# A helical minibinder for a Paracholeplasma methyltransferase

Our target was the methylated-DNA--[protein]-cysteine S-methyltransferase from Paracholeplasma, and our starting point was a minibinder of 80 residues.

Target sequence: MNTLVIDTAFGHVKIKSDGSSITHLDLTNEALTPPSNDPLLETCAKEITRYFNGEKVNFSVPLKPIGTPFQQCVWDALTRIPYGETRSYQDIAIAIGNQDAVRAVGGAVNKNPIMIIIPCHRVIGKDGSLVGFYGGLELKTRLLNLEGHHYGL

Starting binder sequence: DDEEEEILNKIISILAQIIIIIMKILKILQKRLEKMSEEGESYEEEKKISRIIDILWDILKMLNDLLDELMERREKLRAQ

Computed backbone of the complex, before any changes:
Amino acid sequence: MNTLVIDTAFGHVKIKSDGSSITHLDLTNEALTPPSNDPLLETCAKEITRYFNGEKVNFSVPLKPIGTPFQQCVWDALTRIPYGETRSYQDIAIAIGNQDAVRAVGGAVNKNPIMIIIPCHRVIGKDGSLVGFYGGLELKTRLLNLEGHHYGL
Amino acid sequence: DDEEEEILNKIISILAQIIIIIMKILKILQKRLEKMSEEGESYEEEKKISRIIDILWDILKMLNDLLDELMERREKLRAQ
Repeated sequence: MNTLVIDTAFGHVKIKSDGSSITHLDLTNEALTPPSNDPLLETCAKEITRYFNGEKVNFSVPLKPIGTPFQQCVWDALTRIPYGETRSYQDIAIAIGNQDAVRAVGGAVNKNPIMIIIPCHRVIGKDGSLVGFYGGLELKTRLLNLEGHHYGL
Repeated sequence: DDEEEEILNKIISILAQIIIIIMKILKILQKRLEKMSEEGESYEEEKKISRIIDILWDILKMLNDLLDELMERREKLRAQ
């Protein structure tokens, strides 16, 4: 498992790779690391830096999020939410073929190991509420507004 | 340690396969229910399929939660 910690406009970001795929991406308080010899981590770092600077990025890195088959089904559905759009938890449950799965979908969204690239911040309550984000509602608001939304306090 | 991880690997593999099978069955039953509604089949037959879907979903949720816990336990062992 290869690790890189970079500085971005949103703070330190930790990226992990198994050598062929990105497995983890999250904000961290850990110290910055030197540049990596893993070209996948370096590519991901460049794309993530551009994203946090406000660019619409088509991420090119292959993903291997570790989780249950159900969690992976949910995360795959999240990757299809376009930049600047949102979906409800019910929309995701419908997309995976089970409209009764809303609560289980919420659990899977909150366990997303590769933030940003698997865009869990783009999932909101049916009423527009921003509940259920493991990184906190302030971060979710900042990410959505970075993408062109106008959420306030 | 090594023995515990090997047992966890076997259990994780079996649970993952069961979850995949249940998800496939649910997808088939959801499509069947949709087609039954479009073709005007009896309310009683639709209710039977819907009940099976509810039961399989309850089982899937239980197995998913268990598998998630076991995968976390395996990650803790690997961090040693």

Let me show you around the site. On the target, a loop carrying Ile66, Gly67 and Thr68 ran into a helix bearing Pro69, Phe70, Gln71 and Cys73. Nearby lay Ile96, a loop from Gly97 to Ala101, and the helical residues Ala104 and Lys111.

The binder met this surface with two helices. From the first, Ala16, Ile19, Ile20 and Met23 gathered around the target's Pro69. The second ran from Trp57, which lay against the target's Phe70, through Asn64, Leu67 and Met71 beside the target's Thr68, with Asp68 and Glu72 reaching to the target's Lys111.

Every structure and every verdict on binding here came from computation, and nothing was measured. A script chose the mutations, and each variant was compared with the best design up to that point, which I'll call the working design.

## The surface around Phe70

We began on the binder's second helix with K61M, which scored above the starting design. The original lysine had made no steady contact with the target, whereas the methionine settled against the target's Phe70 and Ala104. Both side chains are long and flexible, but lysine ends in a charge that prefers water, and methionine is nonpolar all the way along. The likely benefit was that this position could now cover some hydrophobic surface. Met61 was carried forward.

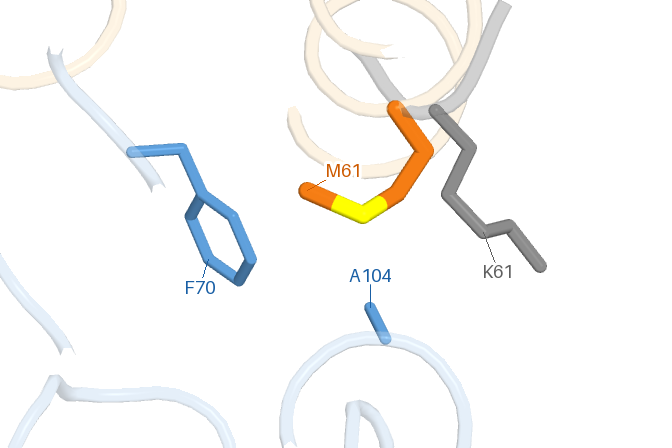
K61M beside the target's Phe70 and Ala104, with the old side chain in gray, the new one in orange and the target's residues in blue. Each close-up shows one of several predicted models, with close polar atoms joined by dashes; the description keeps to bonds found in a majority of the models.

On the first helix, M23K scored far below the working design. The binder's Met23 had rested on the target's Pro69, Phe70 and Cys73, and with lysine there the prediction could no longer place the binder with confidence. Notice that this was the previous exchange run backwards, at another position. I can't show you reliable new contacts, but a charge among those nonpolar neighbors would probably have given up water and received little in return. The methionine stayed.

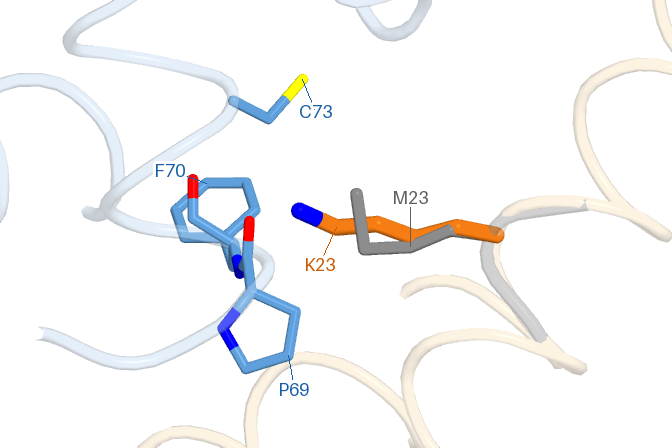
M23K laid onto the earlier design's pose, with the target's Pro69, Phe70 and Cys73.

With M61I, the variant scored about level with the working design. The shorter, branched isoleucine still lay against the target's Ala104, although it no longer reached Phe70. That refines our reading of the binder's position 61: touching the aromatic ring appeared to be optional, and what the methionine and isoleucine shared was nonpolar contact with Ala104. As the swap brought no gain, Met61 remained.

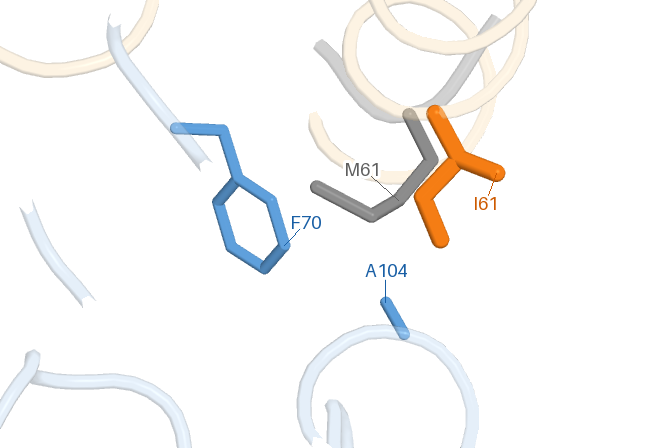
M61I with the target's Phe70 and Ala104.

## The loop from Ile66 to Thr68

Further along the second helix, M71I scored above the working design. The isoleucine packed against the target's Gly67 and Thr68, just as the methionine had, and the binder's Glu75, a turn away, gained a contact with the target's Ile66. Glycine has no side chain, so it leaves its backbone open to a close approach. A compact, less flexible isoleucine may have fitted there more snugly and let this end of the helix settle against the loop. Ile71 joined Met61 in the working design.

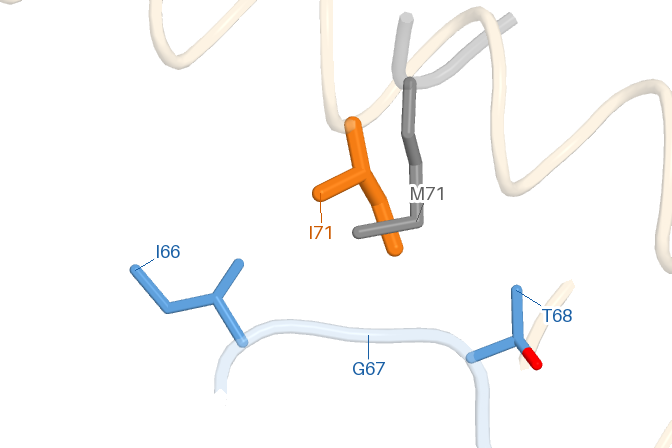
M71I with the target's Ile66, Gly67 and Thr68.

N64Q came next, and it scored far below the working design. The binder's Asn64 had formed a hydrogen bond to the target's Thr68 while packing against Thr68 and Phe70. Glutamine did all of the same things, so the contacts alone don't explain the drop. It carries the same amide on a chain one carbon longer, and perhaps that extra length was awkward to accommodate. We kept the asparagine.

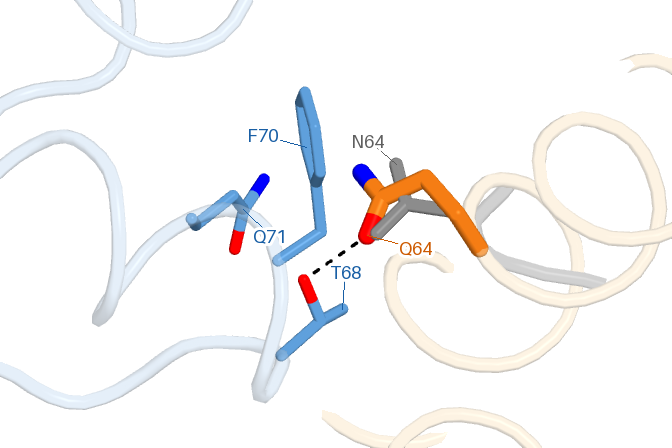
N64Q with the target's Thr68, Phe70 and Gln71.

Putting glutamine at the binder's position 71, the mutation I71Q, also gave a variant that scored far below the working design. The new side chain made a hydrogen bond to the backbone of the target's Gly67. However, the packing against Gly67 and Thr68 disappeared, as did the contact between the binder's Glu75 and the target's Ile66. A new hydrogen bond can look attractive, but an amide and a backbone can both make such bonds with water already. Here it apparently could not repay the lost nonpolar contact, and Ile71 was retained.

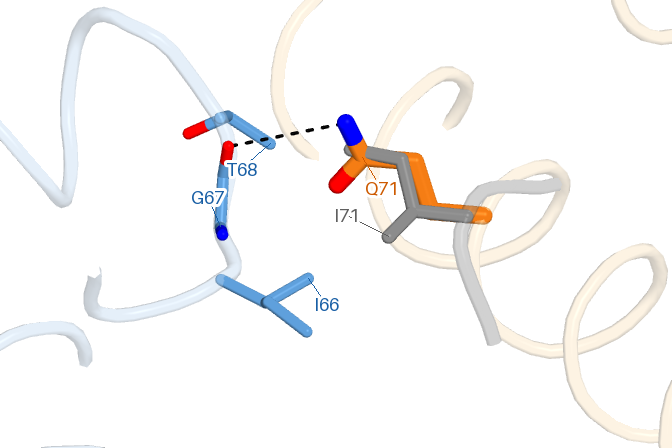
I71Q with the target's Ile66, Gly67 and Thr68.

## The first helix near Ile96 and Gln99

K27M left the score essentially where it was. The binder's Lys27 had only grazed the target's Ile96, and the methionine found no lasting contact at all. Compare that with position 61, where the same substitution had brought the side chain onto Phe70 and Ala104. The comparison suggests that a more hydrophobic residue helped only when it had a surface to lie on. The mutation was not kept.

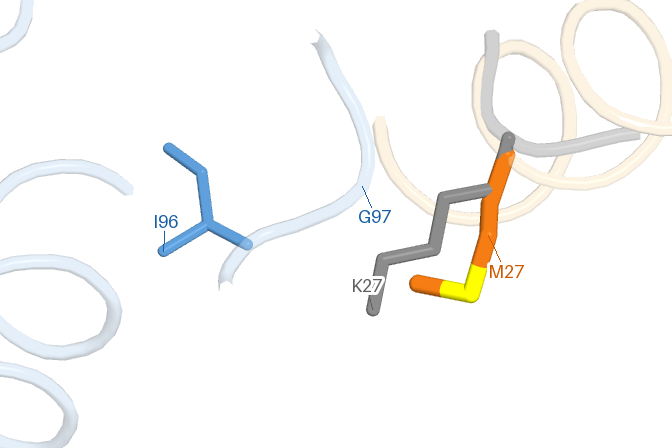
K27M with the target's Ile96 and Gly97.

The charge reversal E34K likewise scored on a par with the working design. Neither glutamate nor lysine at this binder position engaged the target in any steady way. Both suit an exposed helix, and with no partner across the interface, the sign of the charge seemed to matter little. Glu34 stayed.

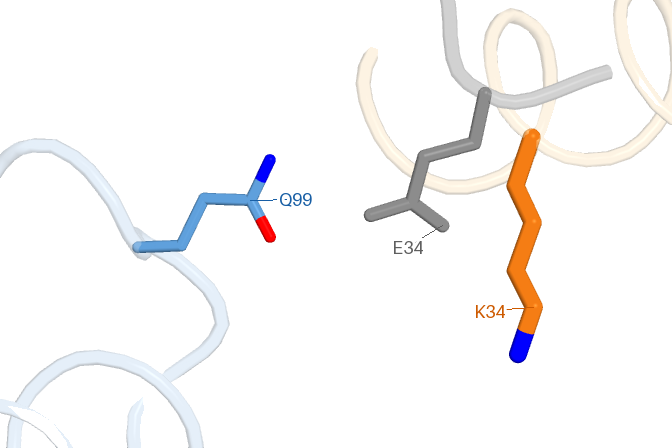
E34K with the target's Gln99.

## The second helix opposite Thr68 and Gln71

For N64L, the score fell far below that of the working design, and no dependable binding arrangement emerged. Leucine is close to asparagine in shape, but it cannot form the hydrogen bond that the binder's Asn64 made to the target's Thr68. Losing that bond may have contributed. Remember, though, that glutamine had kept it and still fared badly, so the position probably needed the right geometry as well as a polar group. Asn64 remained in place.

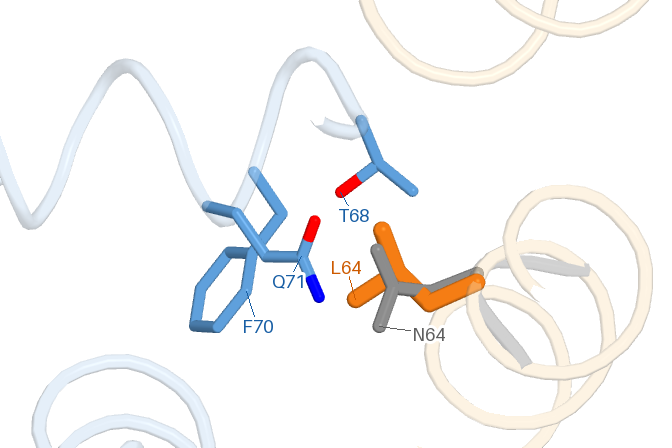
N64L laid onto the earlier design's pose, with the target's Thr68, Phe70 and Gln71.

A turn along the helix, D68E scored about the same as the working design. The binder's Asp68 had made a hydrogen bond to the target's Gln71 and a salt bridge to its Lys111, and glutamate preserved both. So an extra carbon was tolerated here, unlike at position 64, perhaps because these partners have flexible side chains that could adjust. With nothing gained, we continued with the aspartate.

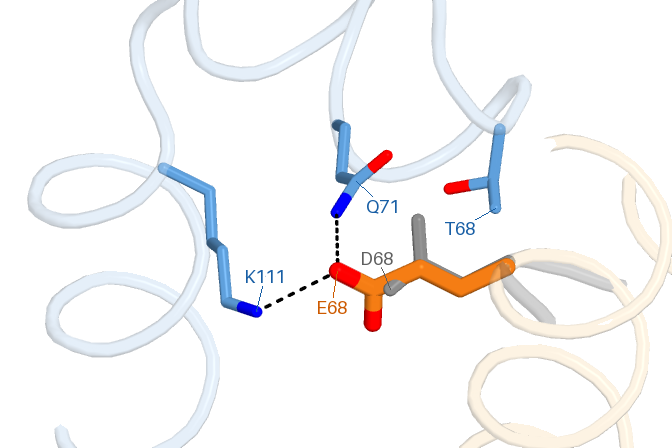
D68E with the target's Thr68, Gln71 and Lys111.

Then N64Y scored far below the working design. Where the binder's asparagine had fitted against the target's Thr68 and Phe70, tyrosine left the prediction without a convincing docked position. You might have expected its ring to pair with Phe70, but it is much bulkier than asparagine, and its hydroxyl lies far from where the amide sat. Taken with glutamine and leucine, it pointed to a tight space suited to a short, polar side chain. Again we kept Asn64.

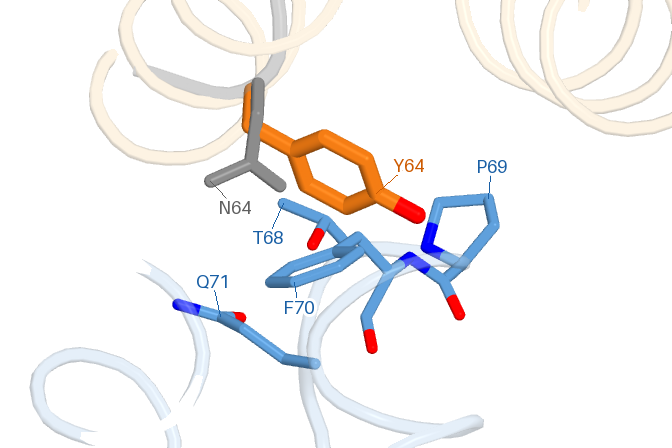
N64Y laid onto the earlier design's pose, with the target's Thr68, Pro69, Phe70 and Gln71.

## Pro69 and the loop around Asp100

Back on the first helix, I19T made no appreciable difference to the score. The binder's Ile19 had packed against the target's Pro69, and threonine did so too. Threonine is smaller and more polar, but it branches at the same point and keeps a methyl group, which may have been enough for this contact. The working design retained Ile19.

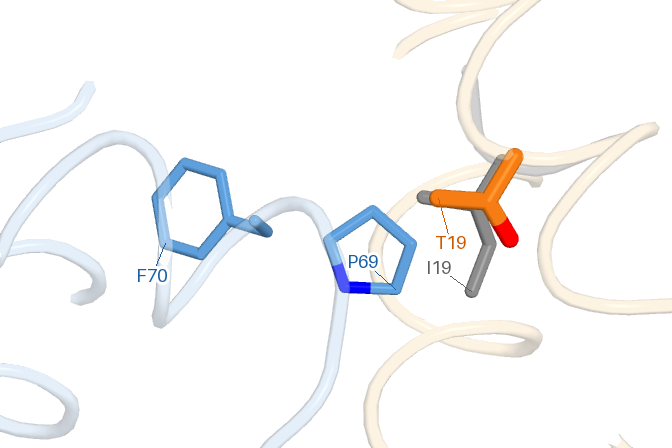
I19T with the target's Pro69 and Phe70.

Its neighbor's mutation, I20T, scored roughly even with the working design as well. This time the contact did change: isoleucine had rested on the target's Pro69, while threonine only brushed it. Several binder residues surrounded that proline, so the others may have covered for the loss. The two threonines were only tried separately, which leaves open whether both could be accepted together. Ile20 stayed.

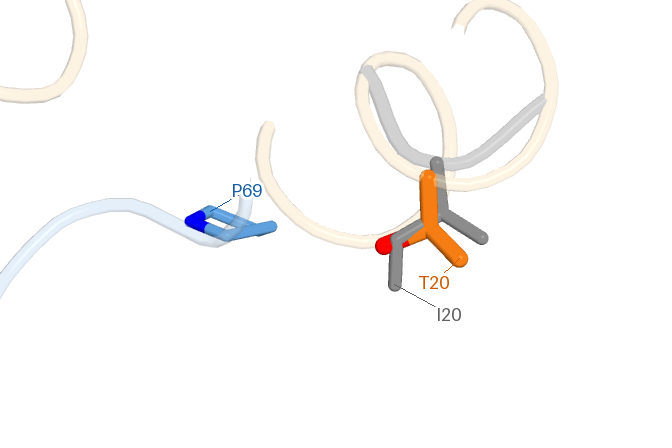
I20T with the target's Pro69.

On the second helix, I53M scored neither clearly above nor clearly below the working design. The binder's Ile53 had no persistent contact with the target, and the longer methionine did not establish one. Exchanging one nonpolar residue for another presumably left the interface much as it was, and the mutation was set aside.

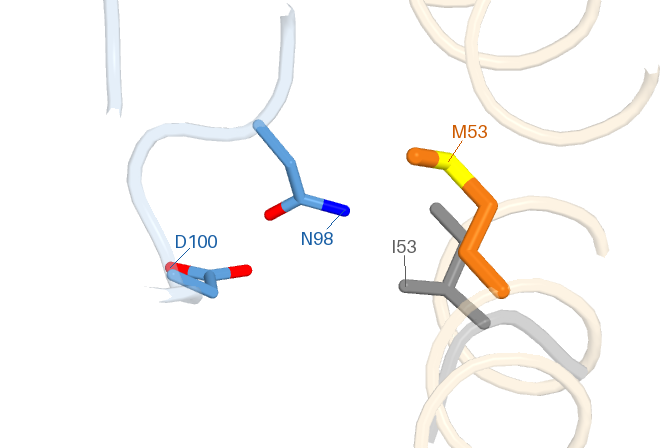
I53M with the target's Asn98 and Asp100.

## Between Lys111 and Gly67

D68S produced a score much like that of the working design. Serine gave up the aspartate's hydrogen bond to the target's Gln71 and its salt bridge to Lys111, leaving only glancing contact with Thr68 and Gln71. Why did that cost so little? Charged groups near water often gain about as much from pairing as they lose by shedding solvent. That reading fits aspartate, glutamate and serine all faring alike at the binder's position 68. Asp68 was left unchanged.

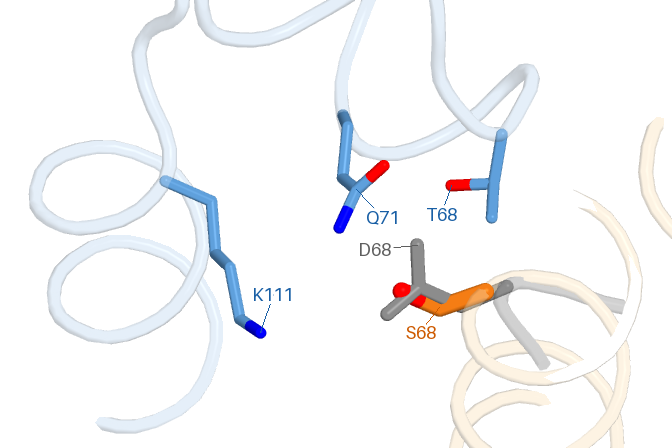
D68S with the target's Thr68, Gln71 and Lys111.

With I71A, the variant scored far below the working design. The binder's isoleucine had covered the target's Gly67 and Thr68, and once it was trimmed to alanine, the model could not settle on a reliable complex. Alanine is nonpolar and comfortable in a helix, so the probable trouble was missing bulk. Together with the methionine and glutamine results, this suggested that the position needed both size and hydrophobicity. Ile71 was kept.

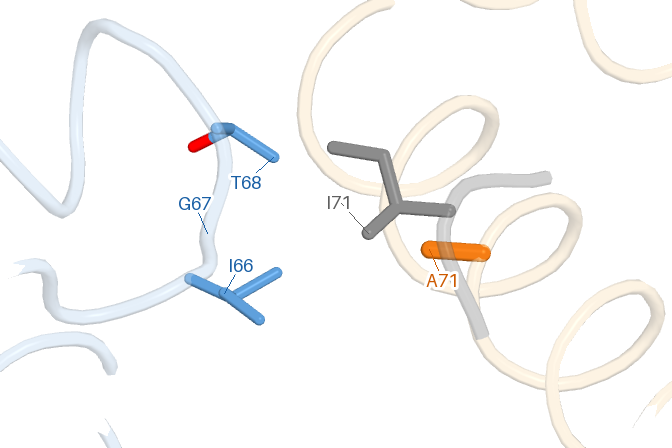
I71A with the target's Ile66, Gly67 and Thr68.

## The interface as a whole

The best design overall carried K61M and M71I. It scored far above the starting design, and its interface was predicted with confidence.

Final binder sequence: DDEEEEILNKIISILAQIIIIIMKILKILQKRLEKMSEEGESYEEEKKISRIIDILWDILMMLNDLLDELIERREKLRAQ

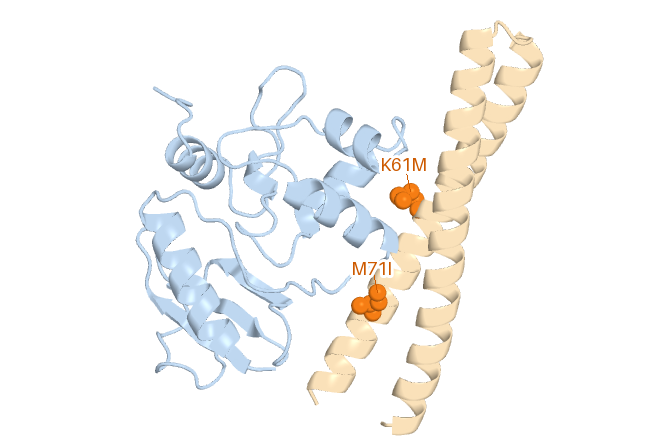
The whole final complex, with the target in pale blue, the binder in pale orange and the side chains that differ from the start as orange spheres.

So what does this target want from a binder? The predictions favored close, largely nonpolar packing along its stretch from Ile66 to Cys73. On the binder, that meant methionine at position 23 against Pro69, Phe70 and Cys73, methionine or isoleucine at 61 against Ala104, and a substantial hydrophobic residue at 71 against Gly67 and Thr68, with isoleucine preferred. They also favored asparagine at 64, hydrogen-bonded to Thr68, over every replacement tried. The binder's Ala16, Trp57 and Leu67 lay in the modelled interface too, but were never varied.

There was more freedom at binder positions 19, 20, 27, 34, 53 and 68, where the single mutations tried changed little, even when a salt bridge was lost. For predicted binding, the things to avoid were a buried charge at 23, a lysine in place of the nonpolar contact at 61, a polar or very small side chain at 71, and a longer, bulkier or nonpolar substitute for Asn64.